Student: How does an antibody grip a surface where exposed hydrocarbon lies among acidic and basic side chains? The target is an AlpA family phage regulatory protein from Bradyrhizobium, possibly one domain of it.

Target: MLEMDDTRKGPRRMLRIEQVLELVPVGRTTLMRMIERKEFPSGHFISPNKRVWYEDEIELWQGSLPAESRRKKSAQRRAKAGQLR

Starting antibody: VH: EVQLQESGPSLVKPSQTLSLTCSVTGDSVTSRFWSWIRKFPGNKLEYMGYISQSGRTSYHPSLKSRISITRDTSKNQYYLQLNSVTTEDTATYYCASILGAVWGAGTTVTVSS VL: DIVLTQSPATLSVTPGDSVSLSCRASQSITDYLHWYQQKSHESPRLLIKYADALESGIPSRFSGSGSGTDFTLSINSVETEDFGMYFCQQIVSLPFTFGGGTKLEIK

Backbone model:
């Protein structure tokens, strides 16, 4: 039996890095750095030189992000404090 | 910052419906994917399913015919409903964020006549 | 379903020992593996993301390695607060199955 829930039948849609960058609007270098640091899914090699991601992996990754990063909040507070001093 | 808290009955009779609530604080129930996971006696964990940011759901195949995950954005809660329970559904039930960064405290549900 | 087999089922050690816990997948999951700790009367806590990335706030004595089917969680110099259950979870495809766990207990 297919691992069918409430959504998908058939193959999962694969995305190349260019399509991923359309969905995750960062620079290519930034995305590769995120992959190296395991802040973004590493994807799957369908051949030695061809890396793809399943669209649902990107969706789940987006759905795992907090509403506001603690690091960004701390940086914003430090910048504001520096402006006052 | 994000906190999850399960609530609901601790005892449910066989053939009844188990209903649990997860209260979300520190984040919106629509800002992430949220999951239900259970731990059976004997320390076996089972991923039950999730609800997405848009409200779409995905369920474990073995539960598909009797599970429902829903939400109420005005109360910032999401819910588990498990129909036709048996003693094999006795477990500790957890709400959690989709990739496991945040977990609730868990609630133990016993299914017994 | 992807089956994760953890070994050993129980590991008895003295604080200060260094240990390794194994998780083996029934098929390649690349590096899509998370490790969790669960102490008595607590909920699970995420330790390691994607096989080897330490989660924020987790002590550096924890580390992970592996890719494909064979994964290891290592604890360098076990502390008394480390005793409890350890679970691996694959996140490559639904259902996101868990391993059976390894109990780390005091010798």

Tutor: It has to cover the nonpolar parts while satisfying the charges and backbone groups around them. All structures and binding effects here, however plausible, are computed rather than measured. Numbering is sequential along each chain; H: marks the heavy chain, L: the light chain, and unprefixed residues are the target's.

Student: After H:R56->Y/L:Y32->S, does the antibody bind more or less avidly?

Tutor: Much less avidly, the prediction suggests. In the starting design, H:R56 in CDR-H2 forms a salt bridge with E59. L:Y32 in CDR-L1 lies against P41, H44 and E57, hydrogen bonding to E57 and the G43 backbone. The variant has no reliable placement, plausibly because tyrosine lacks arginine's charge and serine lacks tyrosine's reach.

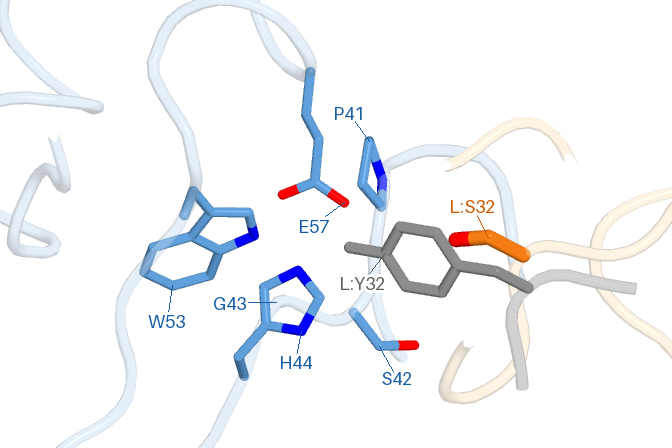
L:Y32->S beside P41, G43, H44 and E57, with the old side chain gray, the new one orange and target residues blue. Dashes in these pictures mark polar contacts in a single prediction; the discussion ignores those that don't recur across predictions.

Student: Does the L:Y32->Q/L:Y50->D variant hold on more tightly?

Tutor: Seemingly not; its predicted grip loosens greatly, and its position becomes uncertain. L:Y50 in CDR-L2 normally rests on K38 and P41 and has a backbone hydrogen bond with K38. Both replacements can hydrogen bond, but neither offers a broad ring to cover that target loop.

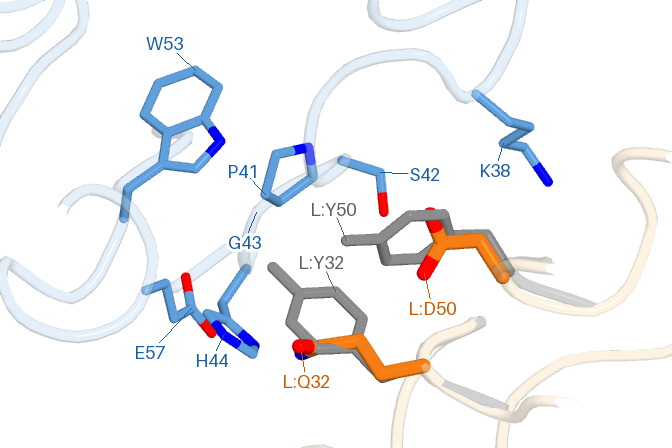
L:Y32->Q/L:Y50->D laid onto the earlier design's pose, near K38, P41, H44 and E57.

Student: What is your verdict on H:I98->Y/L:Y32->K: help, hindrance or neither?

Tutor: A large predicted hindrance, with no dependable binding geometry. H:I98 in CDR-H3 sits against L60 and S64 on a target helix, where tyrosine may be too bulky. Lysine could in principle pair with E57, but would poorly mimic the flat face of L:Y32.

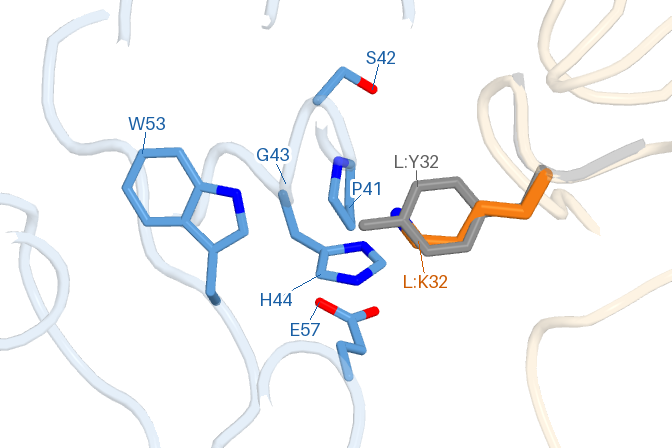
L:Y32->K laid onto the earlier design's pose, near P41, H44 and E57.

Student: Rank H:Y59->R/L:T30->A/L:Y32->S/L:L94->R against the working design, still our starting one.

Tutor: The working design is predicted to bind more strongly. The variant shifts, and its arginines, at previously unengaged positions, form salt bridges: H:R59 with E3 and D6, L:R94 with D56 and E59. L:A30 only skims the target, as threonine did. But L:S32 merely grazes E57, losing the tyrosine's packing and hydrogen bonds, and the new charge pairs apparently cannot compensate.

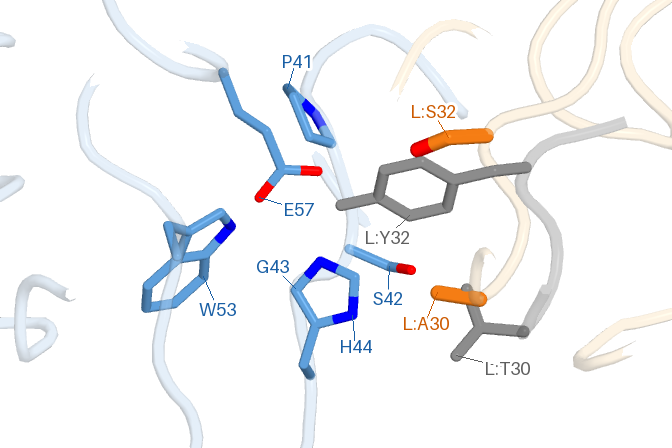
L:Y32->S/L:T30->A near P41, G43, H44 and E57.

Student: Is H:S58->H/L:D31->F likely to hurt the interaction?

Tutor: Yes, probably severely; no convincing complex emerges. H:S58 in CDR-H2 originally touches D5, while L:D31 in CDR-L1 makes a salt bridge with K38 and a hydrogen bond with S42. Phenylalanine can do neither, which makes it the likelier culprit.

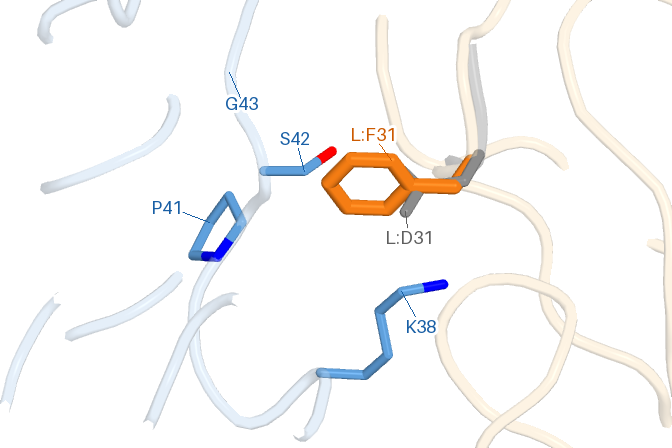
L:D31->F laid onto the earlier design's pose, near K38 and S42.

Student: With H:R32->K/L:Y32->W, does avidity for the target rise or fall?

Tutor: It is predicted to fall sharply, leaving the placement unresolved. H:R32 in CDR-H1 lies along L65 and P66, and lysine at least preserves its charge. Tryptophan keeps L:32 aromatic, but is larger and lacks the hydroxyl, so it may fit neither the space nor the hydrogen bonding partners.

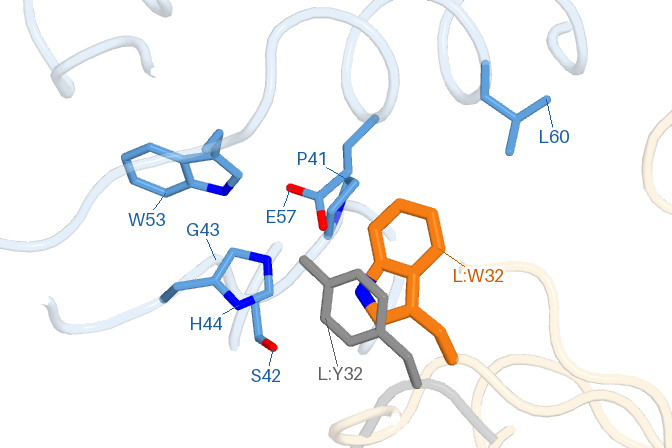
L:Y32->W near P41, G43, H44 and E57.

Student: Does H:Y50->A/H:I98->G/H:L99->W/L:F96->M hold the target more tightly?

Tutor: Seemingly not; the modelled grip loosens. These positions surround L60 and S64. H:A50 loses the tyrosine's contact with L60, and H:G98 hardly reaches the helix. H:W99 covers L60 as well as S64, and L:M96 in CDR-L3 still meets L60. The antibody shifts, gaining hydrogen bonds from H:R32 to the L65 backbone and H:S52 to E59. I infer that these do not repay the lost nonpolar packing.

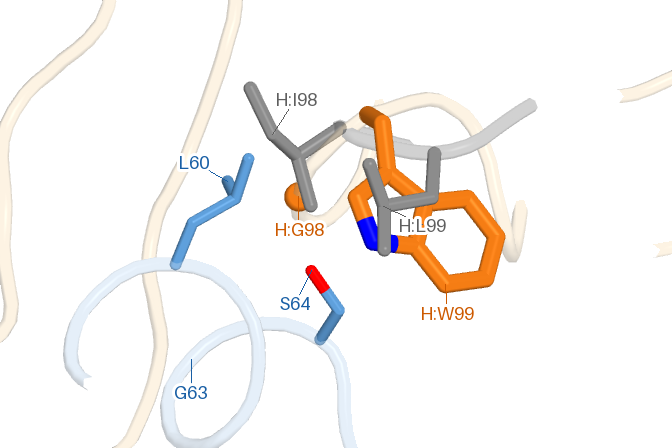
H:I98->G/H:L99->W beside L60, G63 and S64.

Student: Is H:S31->G/H:R32->Q a help, a hindrance or neither?

Tutor: A predicted help, so this becomes the working design. H:G31 brushes L65, as serine did. H:Q32 lies against G63, S64 and L65, whereas arginine met L65 and P66, and H:D27 gains a hydrogen bond to the A67 backbone. A shorter, neutral side chain and a flexible glycine may let CDR-H1 settle against the helix end, though their contributions cannot be separated.

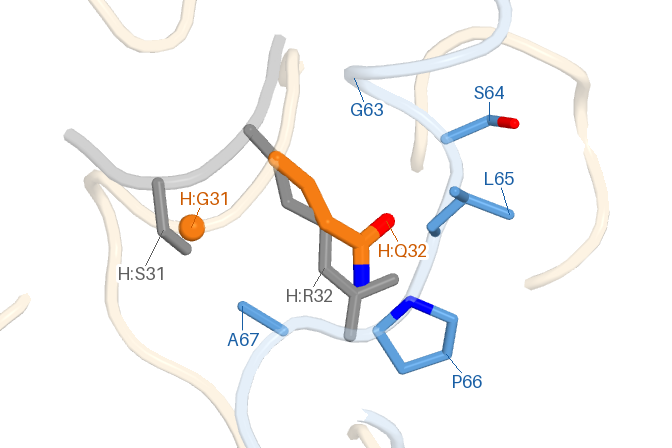
H:R32->Q/H:S31->G beside G63, S64, L65, P66 and A67.

Student: Which binds more strongly, L:T30->S/L:Y50->E or the new working design?

Tutor: The working design, by a wide predicted margin; the variant finds no trustworthy placement. L:T30 only skims G43 and H44, so suspicion falls on losing the L:Y50 ring. Glutamate might seem suited to K38, but L:D31 and L:D52 already pair with that lysine, and another acid could crowd like charges.

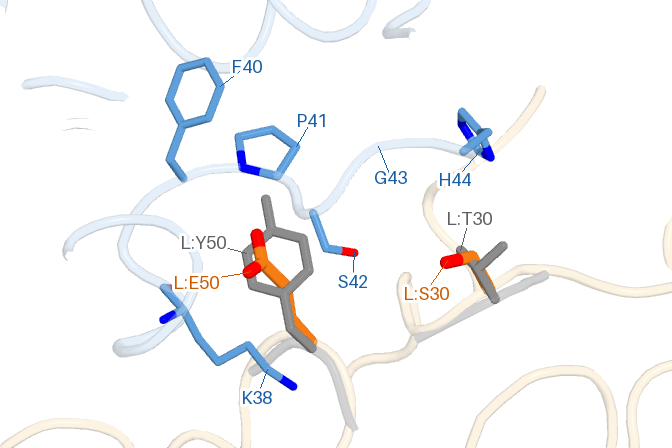
L:Y50->E/L:T30->S laid onto the earlier design's pose, near K38, P41, G43 and H44.

Student: Would L:Y32->W/L:L94->S harm binding?

Tutor: Yes, it likely harms it greatly, and no binding mode is well supported. L:L94 in CDR-L3 has no lasting target contact, which points toward tryptophan failing to reproduce the fit of L:Y32. An effect on CDR-L3 shape remains possible.

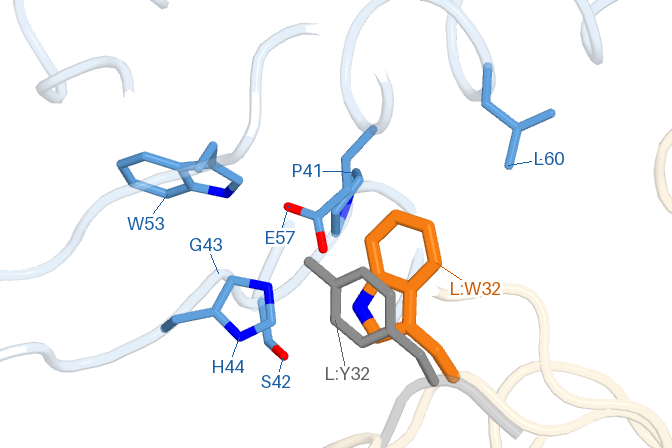
L:Y32->W near P41, H44, E57 and L60.

Student: After L:Y32->V/L:F96->L, is binding more or less avid?

Tutor: Far less avid, by prediction. The smaller residues scarcely reach their partners, E57 for L:V32 and L60 for L:L96. L:T30 picks up H44 and L:Y50 picks up F40, but the heavy chain loses the H:D27 bond to A67, H:Q32 packing on G63 and H:F33 packing on L60. Hydrophobicity without sufficient reach seems inadequate.

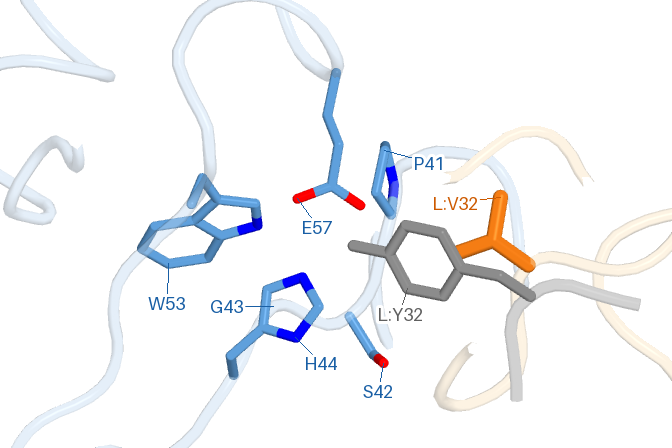
L:Y32->V near P41, H44 and E57.

Student: Does H:F33->H/H:S58->H/L:L54->S/L:I91->T grip more tightly?

Tutor: Seemingly yes; predicted binding improves, and all these substitutions carry forward. In CDR-H1, H:H33 preserves phenylalanine's packing on E59, L60 and G63 and its backbone bond with G63, while adding a hydrogen bond to the E59 backbone. H:D27 gains a salt bridge with R70. H:H58 only brushes D6, which serine now packs against, and neither light-chain position engages the target. A ring that also hydrogen bonds is an attractive explanation, but it is not tested alone.

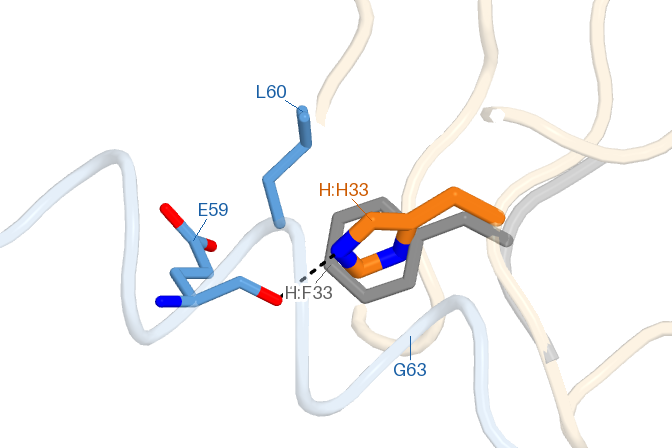
H:F33->H beside E59, L60 and G63.

Student: What is the verdict on H:Y50->M/H:Y59->L/L:Y32->E/L:Y50->K?

Tutor: A major predicted hindrance, without a credible bound arrangement. H:Y59 only grazes D6, but the other tyrosines cover L60, P41 and K38. Besides removing those rings, the design would put an acid near E57 and a base near K38, inviting repulsion.

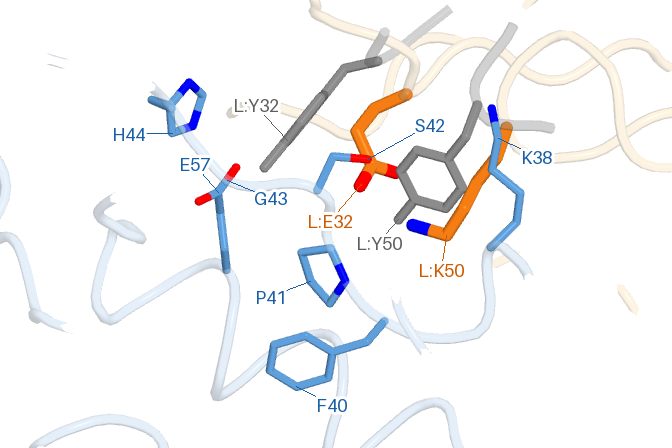
L:Y32->E/L:Y50->K near K38, P41, H44 and E57.

Student: How does L:E55->M/L:S93->D rank against the working design?

Tutor: The variant appears stronger in the prediction and becomes the working design. L:S93 in CDR-L3 hardly touches R12, whereas aspartate forms a salt bridge with it. That plausibly outweighs a lost backbone hydrogen bond between H:G31 and R70. L:55 has no steady contact before or after, though an indirect contribution is possible.

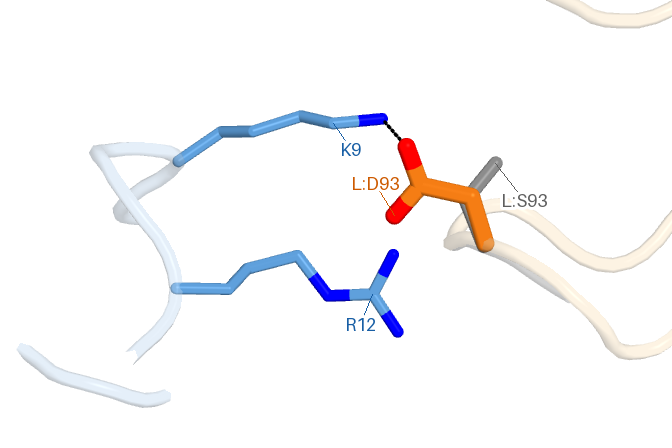
L:S93->D near K9 and R12.

Student: Is L:T30->R/L:Y50->H/L:L94->P/L:P95->R likely to hurt?

Tutor: Yes, the predicted loss is large. Unlike threonine, L:R30 forms a salt bridge with E57 and hydrogen bonds with H44 and the G43 backbone. L:H50 keeps the K38 contacts, while L:94 and L:95 stay unengaged. However, the antibody shifts: L:D31 loses its bond to S42, and L:Y32 loses P41 and its bond to G43. Arginine may compete for the tyrosine's partners, or moving the proline may reshape CDR-L3.

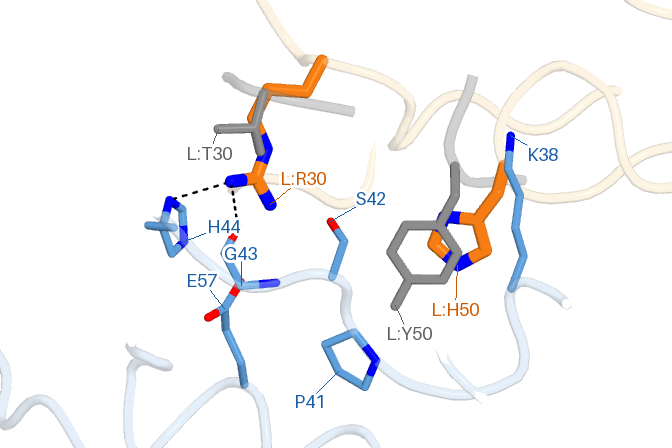
L:T30->R/L:Y50->H near K38, G43, H44 and E57.

Student: Which design comes out best overall?

Tutor: The one carrying H:S31->G/H:R32->Q/H:F33->H/H:S58->H/L:L54->S/L:E55->M/L:I91->T/L:S93->D. It has a confidently modelled interface and is predicted to bind far better than the start.

Its sequence: VH: EVQLQESGPSLVKPSQTLSLTCSVTGDSVTGQHWSWIRKFPGNKLEYMGYISQSGRTHYHPSLKSRISITRDTSKNQYYLQLNSVTTEDTATYYCASILGAVWGAGTTVTVSS VL: DIVLTQSPATLSVTPGDSVSLSCRASQSITDYLHWYQQKSHESPRLLIKYADASMSGIPSRFSGSGSGTDFTLSINSVETEDFGMYFCQQTVDLPFTFGGGTKLEIK

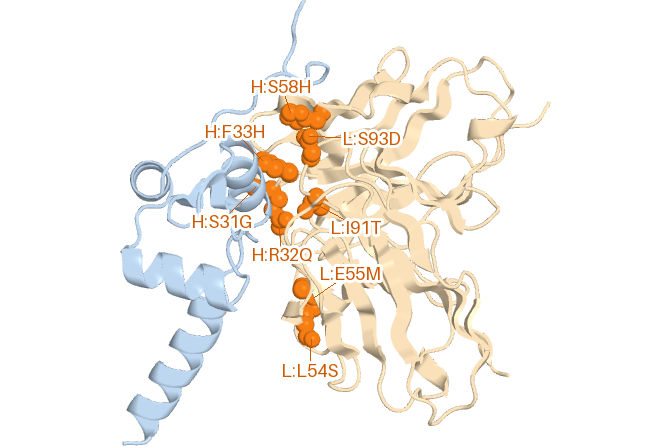
The whole final complex, with the target pale blue, the binder pale orange and side chains differing from the start as orange spheres.

Student: What does this target want from a binder?

Tutor: The predictions favor tyrosine at L:32, covering P41 and H44 while hydrogen bonding to G43 and E57. Every design replacing it fares worse, although each has other substitutions too. Around K38, they favor tyrosine at L:50 and acids at L:31 and L:52. L60 suits a substantial nonpolar cover from H:Y50, H:I98, H:L99 and L:F96.

Along the helix and its end, they favor a ring able to hydrogen bond at H:33 and neutral glutamine beside glycine at H:32 and H:31. Complementary charges complete the interface, with H:R56 facing E59 and L:D93 facing R12. They argue against stripping the packing around L60, removing the light chain's contacting tyrosines, or buying new salt bridges at the cost of established contacts.